# Design review: a minibinder against a putative ECF sigma factor

The starting design is a helical, 90-residue minibinder that sits against a putative RNA polymerase ECF-subfamily sigma factor from Actinomycetes. The target sequence may represent a single domain of that protein.

Target: MRFEDFAAARLPALVRYARLLSGDQEQARDIVQDVLARALVRWARIDRADDQYAYVRRMVTNEYLSWRRRRKLPTVPLDLAPEPSAGRPAEHSDELWRLLAGLPRQQRAVLVLRYYEGLTDHEIAEVLGCRPSTVRGYASRALATLRIELRTAPEHEGALP

Starting design: MSEEEREERYERRLRRFARRVEGMDADELAVAALLYLLNGGGLSDDEKELLKKYYNKKAKDPAYRRRMRRLFRRQAEYYDDGYEDIFEEE

This is the structural model for those sequences.
């Protein structure tokens, strides 16, 4: 398969997947753009893989986990980092996105791979380069966090004017 | 591909999905629904009905059920794809 054909067919799926990881459409596009640039350079090798999409998805996952655009300096709440004003209104008001945004990156990746992509813990361990017991630990912590958030959400929180 | 082959493929997909969600508790079912909703949908009506079926089996606390219903109804104003039906009362 030619790289251009793969990219045209799979770009939307890769961006959607990256958005579940990053929670930010612009960051998701940046991650996928960087990954596709690297995939182009290595395409002869990737094209020989049994599953090219899974190969590139692993590259996206690992790029997200190492993403340099995330501020490396701790952003302590003292400055309450300014929100981008150009973002879509639903993104910063979306309660469901807020729930995912609160998860550490490893935990979020495990949830997305397990419940959205339907991977087994062994398969996720292969993607992340860790043991299946580590995957189970990340999943357990992520679910515990989300369970608390889901059970404490305000019952009458509507779209306030 | 013939219509019969397409239908058999879909039925296999649906059976695999049912096996996945059968093992989930109420929180896991809600998380799965959340992830599909945020990613622009992608579940068939049958798959949404399976989530609803197992959610109703697993989520017995009325306060929890009310909270999930309200949470997903608010999102339906932005994502008109029927995912709130998973959490609606029978």

All structures and binding outcomes here come from computation, and none has been measured.

The binder's second helix forms the center of the interface. Its L34, L35, L37 and L38 cover a hydrophobic surface made of target L96, W97, L100, V112, Y115 and Y116. On the same helix, E28 hydrogen-bonds to target Y115, while Y36 and N39 do so to target Y116. The fourth helix lies alongside, meeting target D94, E95, L96, L150 and R151.

Every change is to the binder, and each design is built from and compared with the reference, meaning the best design so far.

## L34Q/E77Q

Binder L34 rests against target L96 and L100, while E77, in helix 4, has no lasting contact. The design ranks worse than the reference.

Q34 keeps target L96 but loses L100, and binder L38 and L71 also shed hydrophobic contacts. Since Q77 stays clear of the target, the likelier cause is a polar amide placed among leucines.

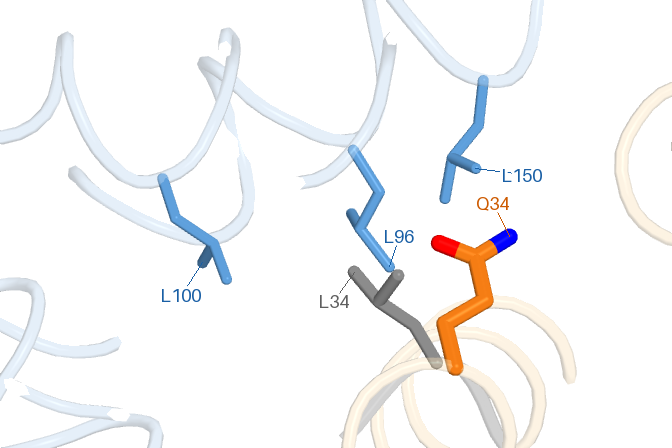
L34Q beside target L96, L100 and L150, with the old side chain in gray, the new one in orange and target residues in blue. In every panel, a dashed line is a polar contact in that particular model; the text goes by what most predictions agree on, which may be fewer bonds.

## L38R/R67Y/Q75R

Binder L38 covers target L96, W97 and L100. In helix 4, R67 hydrogen-bonds to the backbone of target L150 and R151, and Q75 to target D94. Predicted affinity falls sharply.

R38 only grazes the target, Y67 exchanges its hydrogen bonds for contact with target L150 and A153, and R75 disengages. A charge probably suits the hydrophobic patch poorly, though the lost hydrogen bonds may matter too.

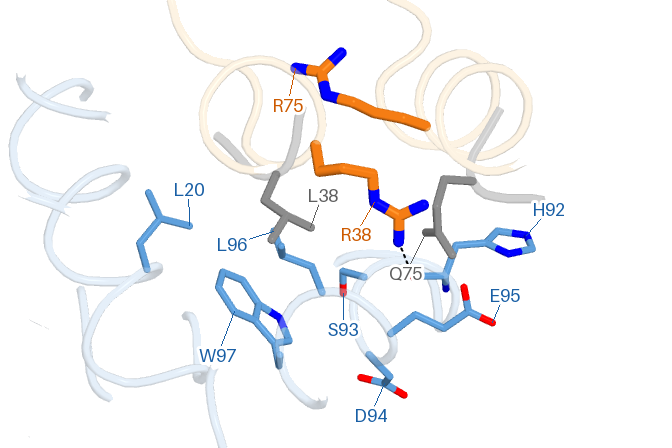
L38R and Q75R near target L20, S93, D94, L96 and W97.

## R20K/E28L

Binder R20, in helix 1, hydrogen-bonds to the backbone of target Y115. E28 bonds to the same tyrosine and lies against target L143. Predicted binding is greatly reduced.

The binder can no longer be placed reliably, so its new contacts are unknown. Leucine cannot replace the glutamate's hydrogen bond, which is one plausible cause.

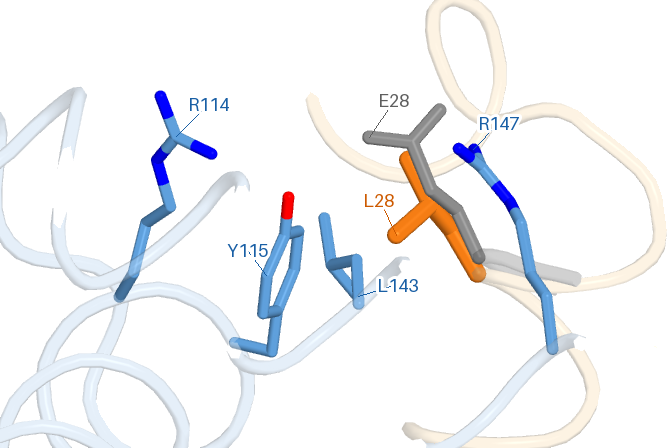
E28L with target R114, Y115, L143 and R147.

## D25E/E28T/N39S

Binder D25, in the loop before helix 2, brushes target R147. E28 holds target Y115, and N39 touches target R16, L20 and Y116. This design ranks far worse.

No dependable binding position emerges. Threonine may be too short to stand in for E28, but its effect cannot be separated from the other changes.

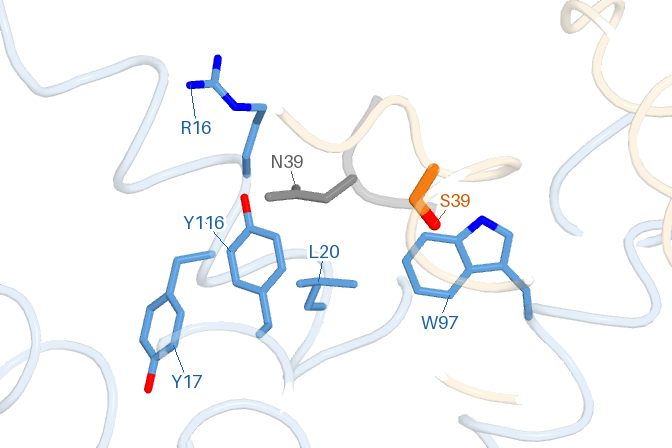
N39S, laid onto the earlier design's pose, near target R16, L20 and Y116.

## D25L/L38F/R67S

Binder D25 lies at the rim by target R147, L38 on the patch around target W97, and R67 along the backbone of target L150 and R151. The result is a large fall in predicted affinity.

The arrangement of the complex becomes uncertain. Phenylalanine may crowd the leucine's site, and serine probably lacks the reach for arginine's hydrogen bonds.

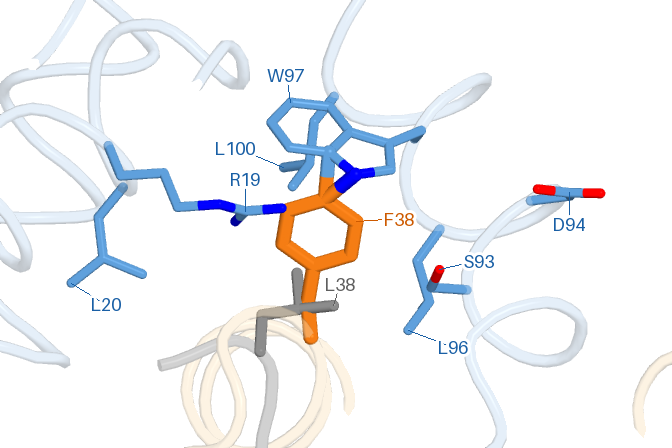
L38F among target L20, L96, W97 and L100.

## E28S/Y36E/E77Q

Binder E28 and Y36 hydrogen-bond to and lean on target Y115 and Y116, respectively, while E77 has no stable partner. Against the reference, the design ranks much worse.

It finds no convincing placement. Disturbing the contacts with both target tyrosines at once is a likely reason.

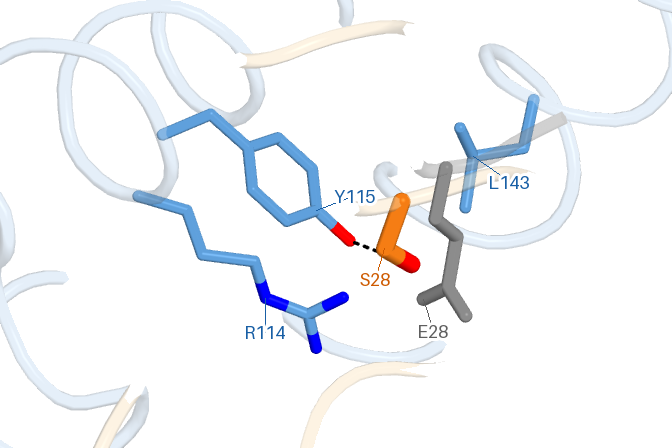
E28S beside target R114, Y115 and L143.

## L35D/N39L

Binder L35 nestles among target L100, V112, Y115 and Y116, and N39, a turn away, hydrogen-bonds to target Y116. Predicted binding is strongly reduced, so the starting design remains the reference.

The modelled complex is too uncertain to read contacts from. Aspartate is the main suspect, because burying a charge in a hydrophobic site is usually costly.

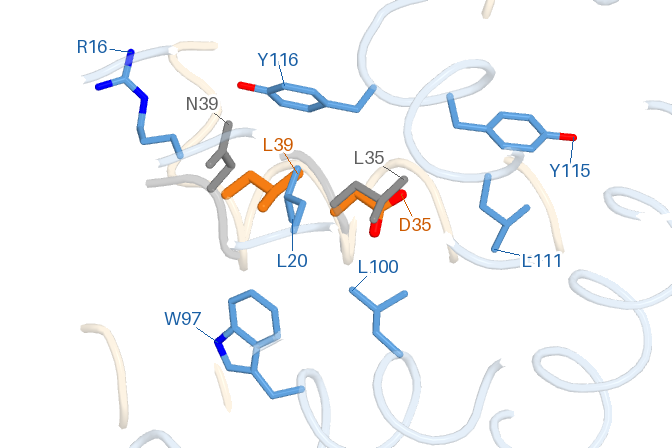
L35D and N39L, laid onto the earlier design's pose, with target L20, L100, Y115 and Y116.

## D27L/L34I/E47M

Binder D27, early in helix 2, forms salt bridges with target R147 and R151. L34 touches target L96 and L100, and E47, in helix 3, is outside the interface. Predicted affinity rises, and this design becomes the reference.

L27 lies against target L143 and R147, I34 retains only target L96, and M47 remains unengaged. Nonpolar contact at position 27 may outweigh the lost salt bridges, although the change is not tested alone and binder V31, R67 and R70 also lose interactions.

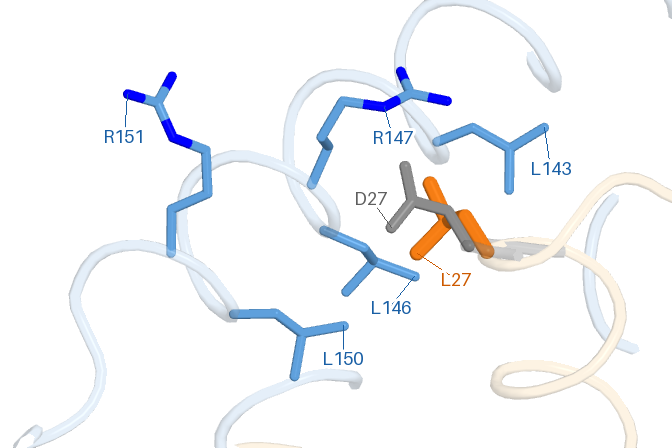
D27L with target L143, L146, R147, L150 and R151.

## R20T/R74K/Y79R

In the new reference, binder R20 meets target Y115 and G118, and R74, in helix 4, pairs with target E95. Y79, in the following loop, touches target R88 and hydrogen-bonds to target S93. The design ranks worse.

K74 preserves the salt bridge, but T20 and R79 both let go of the target. Those losses probably explain the decline, despite added contacts from binder R67.

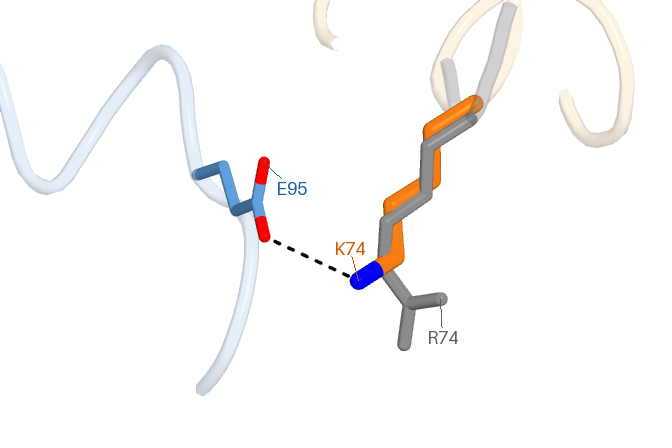
R74K next to target E95.

## R16H/R67D/Y78T

Binder R16, in helix 1, hydrogen-bonds to the backbone of target G118. R67 engages target R151 and E155, and Y78, in helix 4, rests on target H92. Predicted affinity falls steeply.

H16 touches target T120, D67 has no steady partner, and T78 hardly reaches target H92. The binder shifts, and its L35 leaves target L100 and V112, suggesting that these outer contacts help keep the central helix seated.

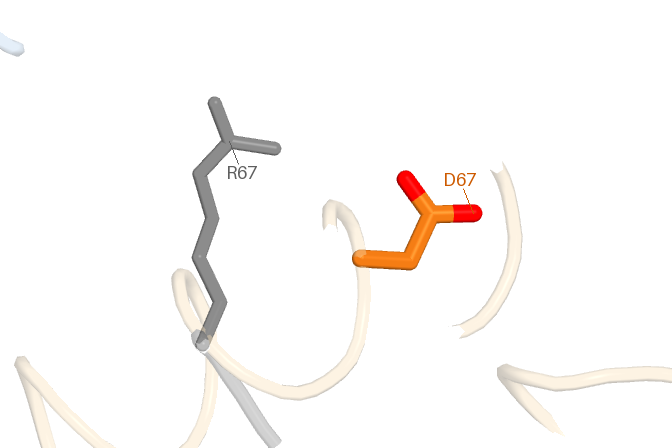
R67D, with the old binder laid onto the new pose and no target residue near enough to draw.

## E28L/R70L/L71M

Binder E28 now forms a salt bridge with target R114 as well as its bond to target Y115. In helix 4, R70 touches target E157 and L71 touches target L96. The combination ranks far worse.

No trustworthy pose results. As in the other designs that replace E28, loss of the carboxylate is a plausible cause.

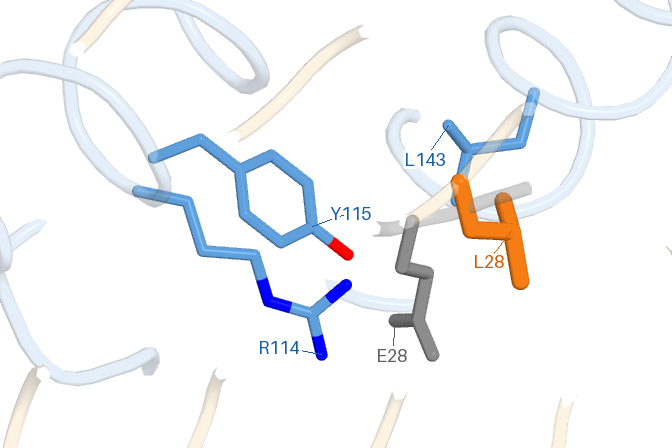
E28L near target R114, Y115 and L143.

## M24R/I34V/Y79R

Binder M24, in the loop before helix 2, leans on target Y115. I34 meets target L96, and Y79 meets target R88 and S93. Predicted binding is reduced by a wide margin.

Where the binder sits is unresolved. Replacing methionine with a charged residue while shortening position 34 may remove too much hydrophobic support.

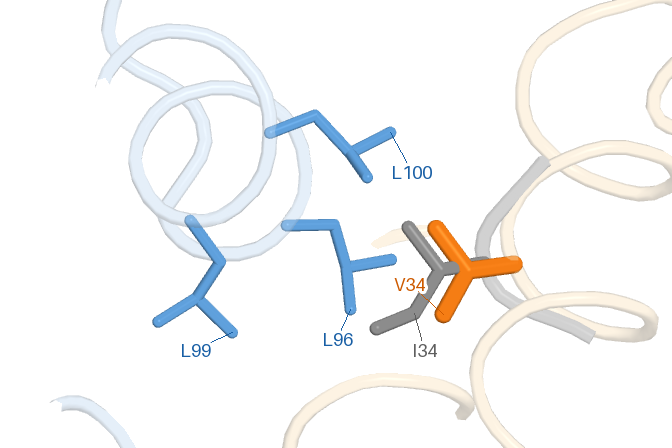
I34V with target L96, L99 and L100.

## L38I/Y79R

Binder L38 spans target L96, W97 and L100, while Y79 engages target R88 and S93. Predicted binding is essentially unchanged, and neither change is carried forward.

I38 keeps the leucine's partners and adds target L20 and a backbone hydrogen bond to target R19. R79 again loses contact. Either Y79 matters little, or the gains along helix 2 offset its loss.

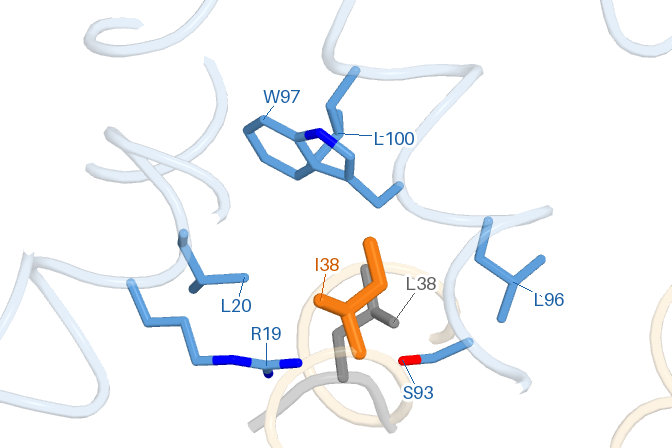
L38I among target R19, L20, L96, W97 and L100.

## A32V/N39A

In helix 2, binder A32 only just reaches target Y115. N39 contacts target R16 and L20 and hydrogen-bonds to target Y116. Predicted binding is improved, and both changes enter the reference.

V32 now sits against target Y115, and A39 retains target L20 and Y116 without the hydrogen bond. Fuller coverage of the tyrosine may help, as may a less polar residue beside the target's leucine.

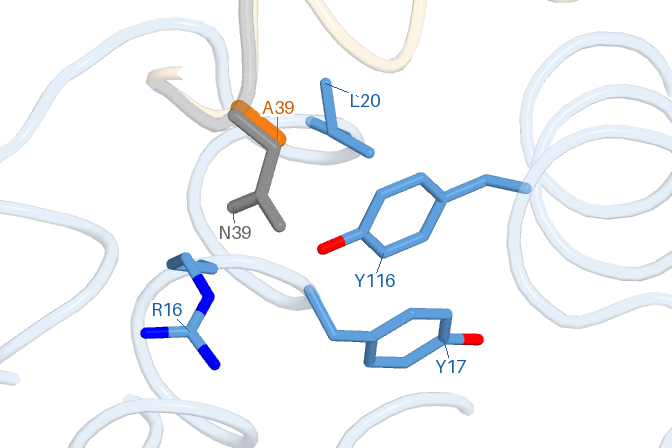
N39A beside target R16, Y17, L20 and Y116.

## Y36H/Y64L/R74E

Binder Y36 lies on target Y116 and bonds to its backbone. In helix 4, Y64 skims target L150, while R74 pairs with target E95 and makes a backbone hydrogen bond to target H92. The design ranks better and replaces the reference.

H36 stays on target Y116 without the hydrogen bond, and L64 settles against target L150. E74 puts a like charge near target E95, which now pairs with binder R67. The leucine's fit and the new salt bridge may compensate, but the contacts do not fully explain the gain.

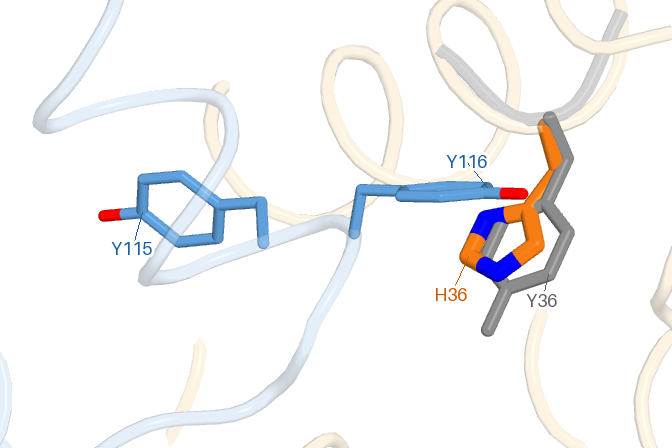
Y36H with target Y115 and Y116.

## The final design: D27L/A32V/L34I/Y36H/N39A/E47M/Y64L/R74E

This last reference is the best design overall. It ranks far better than the start, and its interface is predicted with confidence.

Final design: MSEEEREERYERRLRRFARRVEGMDALELAVVAILHLLAGGGLSDDMKELLKKYYNKKAKDPALRRRMRRLFREQAEYYDDGYEDIFEEE

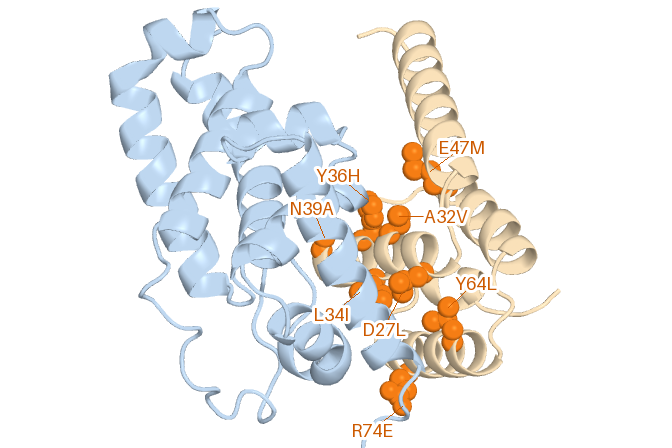
The whole final complex, with the target in pale blue, the binder in pale orange and side chains that differ from the start as orange spheres.

## What this target wants from a binder

The predictions favor a hydrophobic helix face across target L96, W97, L100, V112, Y115 and Y116. On the binder, that means leucine at 35 and leucine or isoleucine at 34 and 38, with M24 beside target Y115. The key polar residues appear to be E28, which reaches target R114 and Y115, and R67, which bonds to the target backbone near L150. Every design replacing either ranks far worse.

Around this core, the better-ranked designs carry nonpolar side chains: leucine at 27 against target L143, valine at 32 against target Y115, alanine at 39 by target L20, and leucine at 64 against target L150. The starting salt bridges of binder D27 and R74, and the hydrogen bonds of Y36 and N39, appear dispensable.

The predictions disfavor polar or charged residues at binder positions 34, 35 and 38, and possibly a bulky ring at 38 or a charge at 24. They also argue for keeping the contacts of binder R16, R20 and Y78. Because the changes always come in groups, each preference for a single position is an inference.